Researcher: The target is a bacterial FlgD/Vpr Ig-like domain-containing protein, possibly just one domain of it, and the binder is an antibody Fv.

The target sequence is: MEYDLSRSDVVSLTVVDLLGRQVRTLVFATQEPGRYMMVWDARDDAGQNLPSGMYLYRLRTGSSVLIKKMTLLK

The starting Fv is: VH: EVKLLESGPGLVQPSQTLSLTCTVSGFSPDWHIDSWVRQPPGKGLEWIAAISEDVVFGYNSALKSRLSINRDTSKSQVFLKMNSLQTEDTAIYFCTRIMIKSIRKYWGPGTMVTVSS VL: DIQMTQSPPSLSASLGDKVTITCQASQDISYFLAWYQQKPGKAPRQLIRYTSTLALGTPSRFSGSGSGRDFSFSISNVASEDIASYYCLQLSGDGTFGAGTKLEIK

Predicted structure:
């Protein structure tokens, strides 16, 4: 997941599965302006490997929300 | 309390386009996934597709080419359009919502759509 | 597309019985499977998510098991309120319901 911040913002980047469970929080912090690259290691918040399947990323910055889908293959 | 209500035309003719609206009331701004499911009379449940924000996913492959799913966040509405209707599209159409984190799932009561000449 | 083969299509049980319904996926779906109950004239209700996790308010006499391609759903101590149709749903990617199982109480 790649994103640009034009101003300092509270950023939330989370991963969910299609049954609705939030499996990972990749970012939850105030970030300074810049370009960011986040790579998910296919692990949940407990460090456990997640299975192959489709997942959604949700990026929230201020009032902005972006969702991307991805397929994890193993 | 989150409540969902489907609304639509009831009776449509073959080859026409179905337009359904799911109106959500009592809603929280929390992240959610909305889905459409249908059930032909006397038959089982059939998955259609899901949407979160502006991303549609999880398509039923047999229906994908005829589907358009959109939302209106200002009115808390989700829309389903399905073109090229045939009699096999006669069904009760349900919308559902699952709230992320809590994994609470809500269903509307369904709306009957009859495709008949 | 992932196919879900659900068995049996219908099932007749006495009160207090244990019944088991199966779903087989055409490919590995890991644990991304849920079980739904639909009483006549009503919207479906989720009973089990992630193969074996009871949804909120699901009685403990309901259970699920399996992984990969083979999944089971069981009701122990069947009660009259269990008269319904039951469906598996996979959501590892594209969504697919099983064909359903109608449970009747004799």
């Amino acid at each position: 997941m790649e994103y640009d911040l034009s101003r300092s913002d509270v950023v939330s980047l989370t991963v969910v599965d299609l049954l609705g469970r939030q499996v990972r929080t990749l970012v939850f912090a105030t970030q300074e302006p810049g370009r960011y690259m986040m790579v998910w290691d296919a692990r949940d918040d407990a460090g456990q490997n997640l299975p192959s399947g489709m997942y959604l990323y949700r990026l929230r910055t201020g009032s902005s929300v972006l969702i991307k889908k991805m397929t994890l293959l193993k | 309390e989150v409540k969902l209500l489907e609304s639509g035309p009831g009776l449509v003719q073959p080859s026409q386009t179905l337009s359904l609206t799911c109106t959500v009331s009592g809603f929280s701004p929390d992240w959610h996934i909305d889905s459409w499911v249908r059930q032909p009379p006397g038959k089982g449940l059939e998955w259609i597709a899901a949407i979160s924000e502006d991303v549609v996913f999880g398509y039923n492959s047999a229906l994908k080419s005829r589907l358009s799913i959109n939302r209106d966040t200002s009115k808390s509405q989700v829309f389903l359009k399905m073109n090229s209707l045939q009699t096999e599209d006669t069904a009760i159409y349900f919308c559902t919502r699952i709230m992320i984190k809590s994994i609470r799932k809500y269903w509307g009561p369904g709306t009957m759509v009859t495709v008949s000449s | 597309d992932i196919q879900m083969t659900q068995s049996p299509p219908s099932l007749s049980a006495s009160l207090g019985d244990k019944v088991t319904i199966t779903c087989q996926a055409s490919q590995d779906i890991s644990y991304f499977l849920a079980w739904y109950q639909q009483k006549p004239g009503k919207a479906p209700r989720q009973l089990i998510r992630y193969t074996s996790t009871l949804a909120l308010g699901t009685p403990s006499r309901f259970s699920g098991s399996g992984s990969g391609r083979d999944f089971s759903f069981s009701i122990s101590n069947v009660a009259s309120e269990d008269i319904a149709s039951y469906y598996c749903l996979q959501l590892s990617g594209d969504g697919t319901f099983g064909a359903g199982t109608k449970l009747e109480i004799k």

Where is the site?

Modeller: It covers a strand surface including the target's Val16, Leu56, Arg58 and Ile67, a loop from Asp17 to Gln22, and another around Pro51. VH mainly covers the strands and VL the loops. Antibody numbering is sequential along each chain. All structures and effects on binding here are computed estimates, and none is a measurement.

Researcher: What does VH I103R do?

Modeller: Predicted affinity is about the same. Ile103, in CDR-H3, lies against the target's Arg21, whereas arginine finds no lasting partner. That contact seems to be worth little, and the starting design remains the current lead.

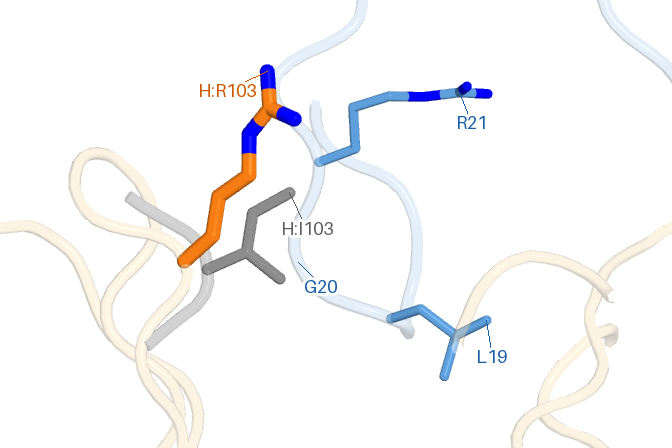
VH I103R near target Leu19, Gly20 and Arg21, with the old side chain gray, the new one orange and the target blue. Only one of the repeated predictions is pictured each time, with dashes for its possible hydrogen bonds; the description keeps to bonds found in a majority of the models.

Researcher: How about VH S52H with VL Y50M?

Modeller: The candidate ranks far worse, with no reliable docking arrangement. VL Tyr50, in CDR-L2, hydrogen-bonds to the target's Asp17 and Arg21 backbone and rests against Leu19. Methionine lacks its ring and hydroxyl. VH Ser52, in CDR-H2, only grazes target Leu56 and Ile67, where histidine may be too bulky. Either mutation could be responsible.

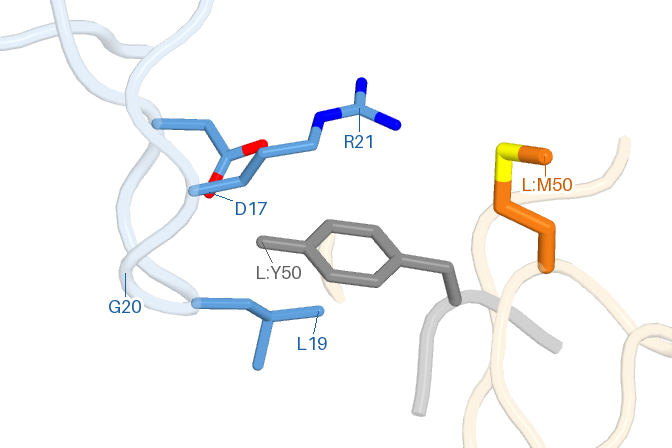
VL Y50M, laid onto the earlier pose, near target Asp17, Leu19, Gly20 and Arg21.

Researcher: And VH S52M with VL A34W?

Modeller: This comes out far behind in the prediction, again without a dependable pose. Both mutations enlarge small residues that just reach the target: VH Ser52 near Leu56 and Ile67, and VL Ala34 near Leu19. Crowding is plausible at either place.

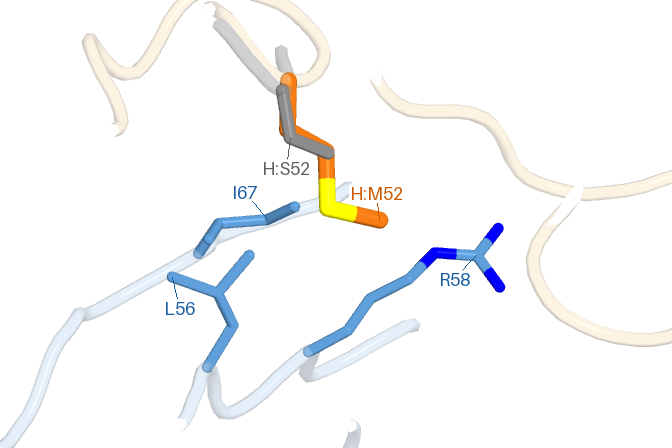
VH S52M, laid onto the earlier pose, near target Leu56, Arg58 and Ile67.

Researcher: What happens with VH S52T and D54G?

Modeller: The pair is predicted to bind more tightly and becomes the current lead. Threonine adds a methyl group and settles against the target's Ile67, which serine only brushed. Position 54 has no stable target contact before or after, but VH Glu53 gains a salt bridge to target Arg58. Glycine may let the loop adjust, though the credit can't be divided between the mutations.

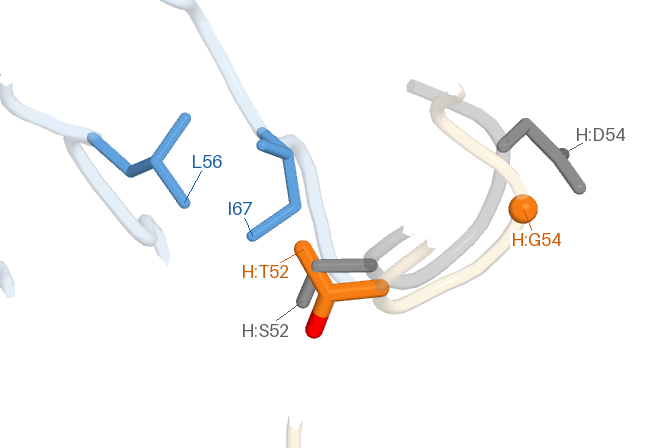
VH S52T and D54G with target Leu56 and Ile67.

Researcher: What does VH I103R do on this new background?

Modeller: Here it ranks worse. Neither isoleucine nor arginine holds a consistent target contact, so the contacts don't explain the drop. The same mutation can evidently fare differently on closely related designs.

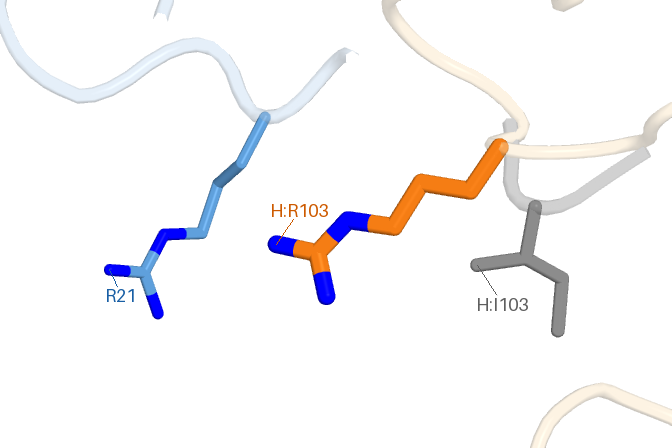
VH I103R near target Arg21.

Researcher: What about VL F32L with G93S?

Modeller: Predicted affinity is essentially unchanged, so the current lead stays. Phe32, in CDR-L1, spans the target's Asp17, Leu19, Pro51 and Tyr55, while leucine keeps only Leu19 and Pro51. Serine at 93 skims target Leu18 and Met54, as glycine does. Meanwhile VH Ile33 gains contact with target Leu56, and VH Phe57 with Lys69, which may offset the losses.

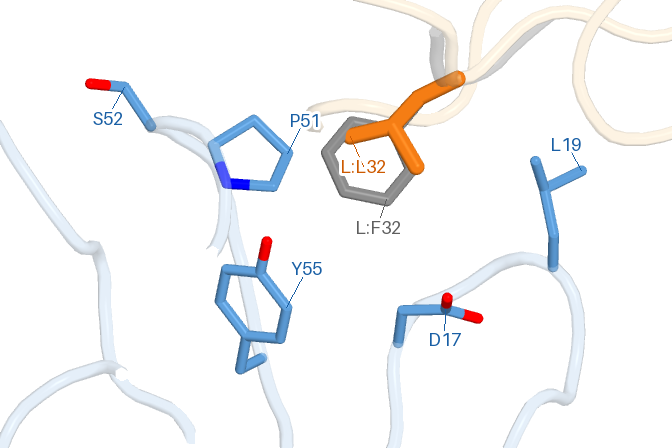
VL F32L with target Asp17, Leu19, Pro51, Ser52 and Tyr55.

Researcher: And VH T52A?

Modeller: It comes out level in the prediction. Alanine gives up threonine's packing against target Ile67 and only grazes that residue and Leu56. This suggests the threonine contact is dispensable and may not be what drove the earlier gain. Thr52 stays.

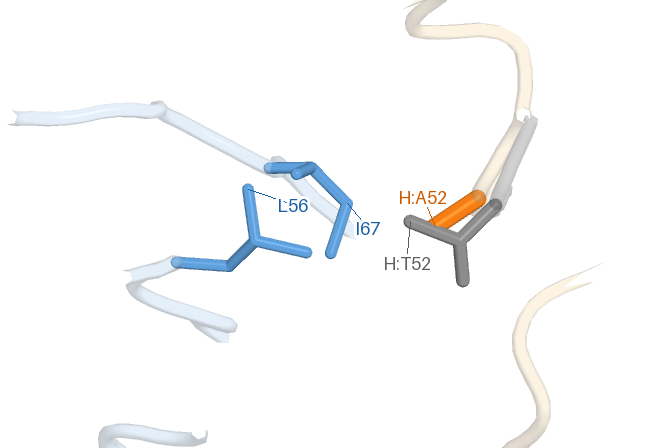
VH T52A beside target Leu56 and Ile67.

Researcher: How do VL L33M and S92N fare?

Modeller: The predicted effect is strongly negative, and the complex has no trustworthy pose. Ser92, in CDR-L3, makes a backbone-to-backbone hydrogen bond with the target's Met54. Asparagine could in principle keep it, but its larger side chain may shift the loop. Leu33 makes only slight contact with target Leu19, so methionine might instead disturb the support of CDR-L1. The causes can't be separated.

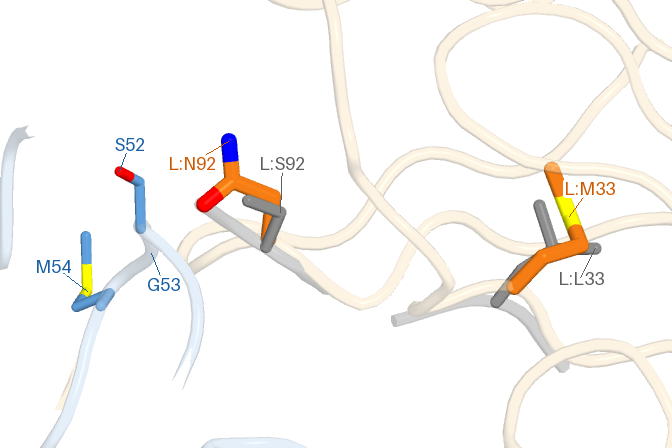
VL S92N and L33M, laid onto the earlier pose, with target Ser52, Gly53 and Met54.

Researcher: What about VL Y50R alone?

Modeller: It is predicted to bind far more weakly, with no convincing placement on the target. Arginine might seem a good partner for the target's Asp17, but it would also bring positive charge beside Arg21. Tyrosine offers a flat ring against this loop along with hydrogen bonds to Asp17 and the Arg21 backbone. That combination appears important, and its loss could also account for the earlier result with Y50M.

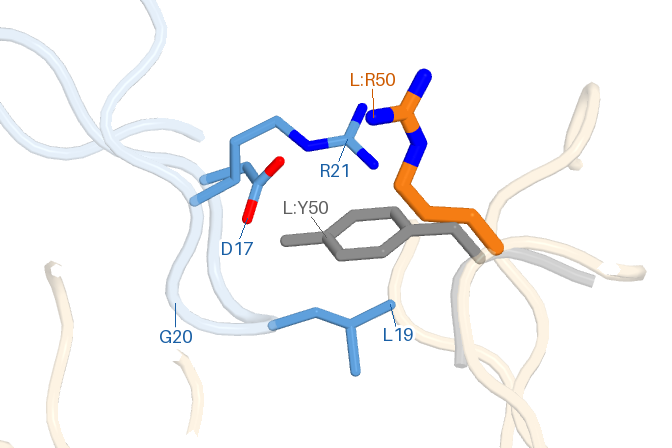
VL Y50R, laid onto the earlier pose, near target Asp17, Leu19, Gly20 and Arg21.

Researcher: And VH W31F with T52V?

Modeller: The candidate ranks about the same and isn't carried forward. Trp31, in CDR-H1, covers the target's Thr14, Val16, Arg58 and Ile67, and phenylalanine retains all but Thr14. Valine, shaped like threonine, still meets Ile67. The salt bridge from VH Glu53 to target Arg58 disappears, while VL Tyr50 gains a hydrogen bond to the target's Gly20 backbone. These changes may roughly cancel.

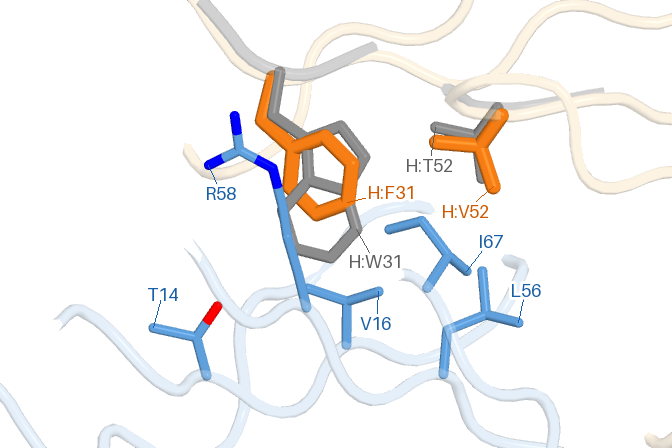
VH W31F and T52V with target Thr14, Val16, Leu56, Arg58 and Ile67.

Researcher: What comes of VH I98N with VL D94E?

Modeller: Predicted affinity is much lower. Ile98, in CDR-H3, lightly touches the target's Leu19 and Gly20, and asparagine hydrogen-bonds to the Leu19 backbone. Glutamate at VL 94 keeps aspartate's faint contact with target Met54 and just reaches Lys69. VH Trp31 also gains contact with target Leu56, and the VH Phe57 backbone bonds to Lys69. These additions don't explain the decline. Losing a hydrophobic side chain at 98 might, but the mutation at 94 could contribute.

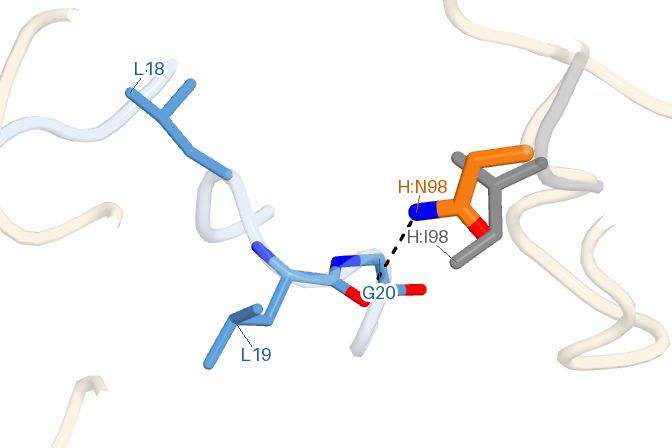
VH I98N beside target Leu18, Leu19 and Gly20.

Researcher: How about VH V55I?

Modeller: The predicted effect is neutral. Both side chains, in CDR-H2, rest against the target's Ile67. The extra carbon finds no new partner, and the current lead keeps valine.

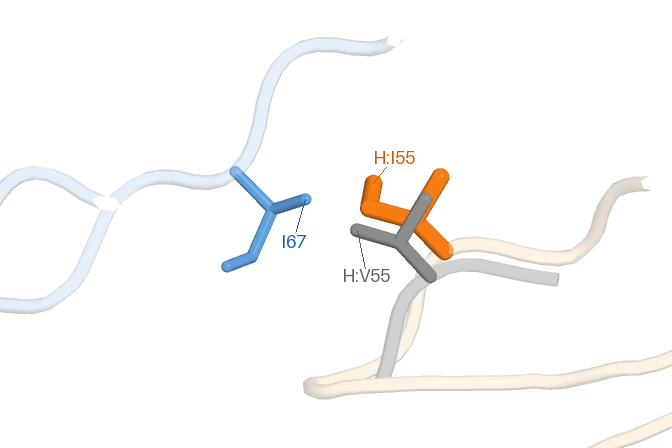
VH V55I beside target Ile67.

Researcher: And VL D94N?

Modeller: It comes out ahead in the prediction and becomes the current lead. Asparagine keeps aspartate's size without its charge, and both only graze the target's Met54. The new contacts are elsewhere: VH Glu53 lies against target Arg58, and the VH Phe57 backbone hydrogen-bonds to Lys69. Removing the charge may help the Fv settle, although that Phe57 bond also appears in the preceding D94E pair and is no guarantee of a gain.

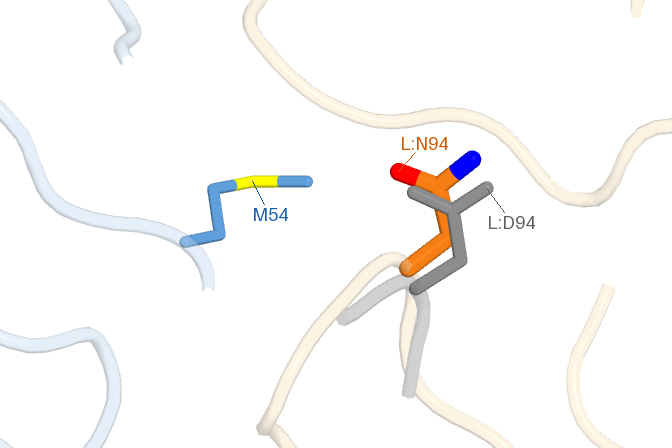
VL D94N near target Met54.

Researcher: What does VH T52L do?

Modeller: Leucine there ranks much worse. It reaches target Leu56 as well as Ile67, but VH Trp31 loses its contact with Ile67 and VH Glu53 its packing against Arg58. The larger side chain probably displaces its neighbours. That fits the tolerance of alanine and valine, and the poor results of the pairs containing histidine or methionine here.

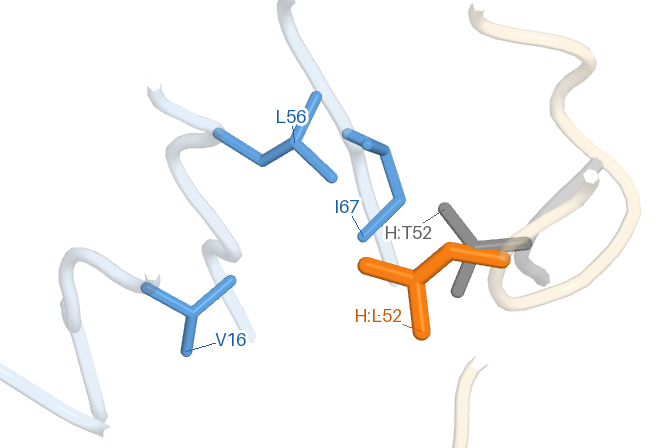
VH T52L with target Val16, Leu56 and Ile67.

Researcher: What about VH D30T with K105E?

Modeller: The predicted effect is positive, making this the current lead. Neither position 30 in CDR-H1 nor 105 in CDR-H3 keeps in contact with the target, before or after, so direct contacts offer no explanation. Loop shape or charge distribution may matter, and neither mutation can be credited alone.

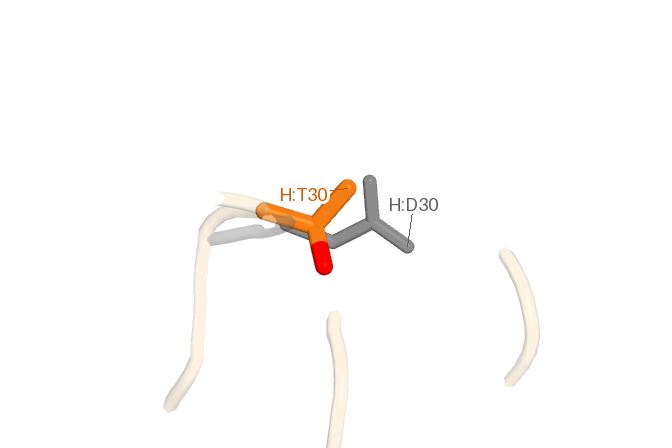
VH D30T, with no target residue close enough to be drawn.

Researcher: And VH I98A?

Modeller: This candidate is predicted to bind much more weakly. Alanine loses isoleucine's light contact with target Leu19 and Gly20. VH Glu53 also stops packing against target Arg58, although VH Ile33 picks up Leu18. So large a penalty for so slight a contact suggests that Ile98 supports CDR-H3 or fills space beside the target loop. The earlier result with asparagine is consistent with that.

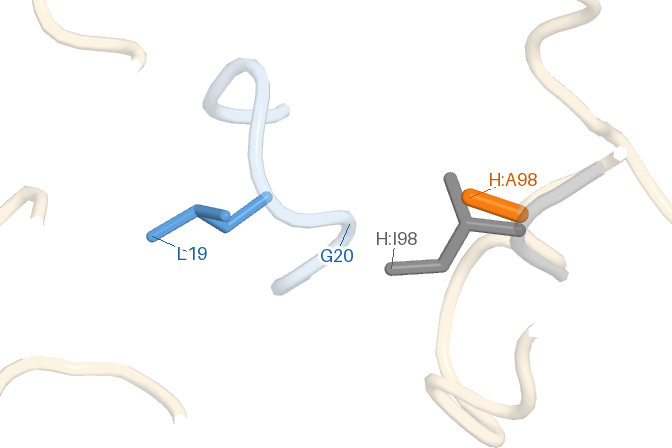
VH I98A beside target Leu19 and Gly20.

Researcher: How do VL L91W and N94S fare?

Modeller: Together they come out behind in the prediction. Tryptophan meets the target's Leu18 and Leu19 just as Leu91 does, and serine skims Met54 like Asn94. The partners are unchanged, leaving the cause unclear. The ring may fit less well, or asparagine may be preferable at 94.

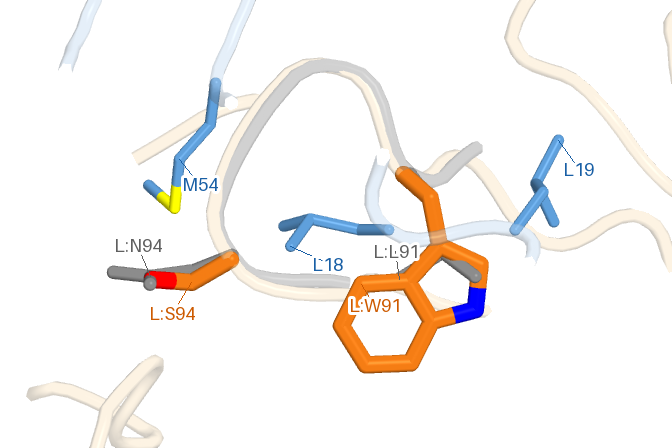
VL L91W and N94S with target Leu18, Leu19 and Met54.

Researcher: Which design is best overall?

Modeller: The one carrying VH D30T, S52T, D54G and K105E with VL D94N. It ranks far better than the start, and its interface is predicted with confidence.

Its sequence is: VH: EVKLLESGPGLVQPSQTLSLTCTVSGFSPTWHIDSWVRQPPGKGLEWIAAITEGVVFGYNSALKSRLSINRDTSKSQVFLKMNSLQTEDTAIYFCTRIMIKSIREYWGPGTMVTVSS VL: DIQMTQSPPSLSASLGDKVTITCQASQDISYFLAWYQQKPGKAPRQLIRYTSTLALGTPSRFSGSGSGRDFSFSISNVASEDIASYYCLQLSGNGTFGAGTKLEIK

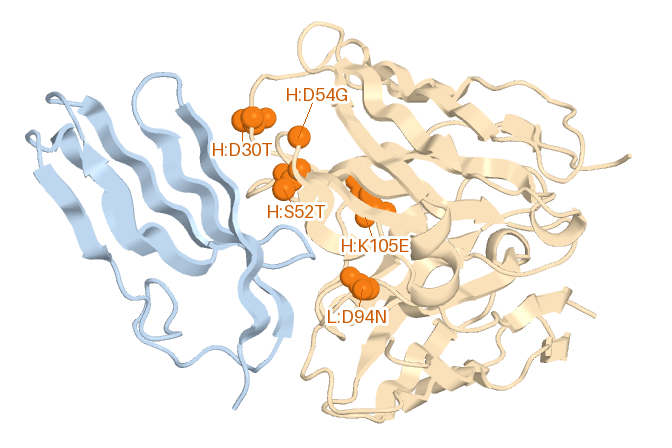
The final complex, with the target pale blue, the binder pale orange and side chains that differ from the start as orange spheres.

Researcher: So what does this target want from a binder?

Modeller: On the strands, the predictions favor an aromatic residue at VH 31 over the target's Val16, Arg58 and Ile67, and a small one at VH 52. Valine or isoleucine suits VH 55. In the best design, VH Glu53 pairs with target Arg58, and VH Phe57 covers Leu18 and Leu56.

At the loops, they favor VL Tyr50 against target Asp17 and Arg21, with hydrophobic side chains around Leu19 from VL 32, VL 91 and VH 98. Backbone hydrogen bonds join VL Ser92 to target Met54 and VH Lys101 to Gly20, and neutral asparagine is preferred to aspartate at VL 94.

They argue against bulk at VH 52, replacing VL Tyr50, or shrinking VH Ile98. Added contacts alone are a poor guide, since a residue can gain one while its neighbours lose theirs.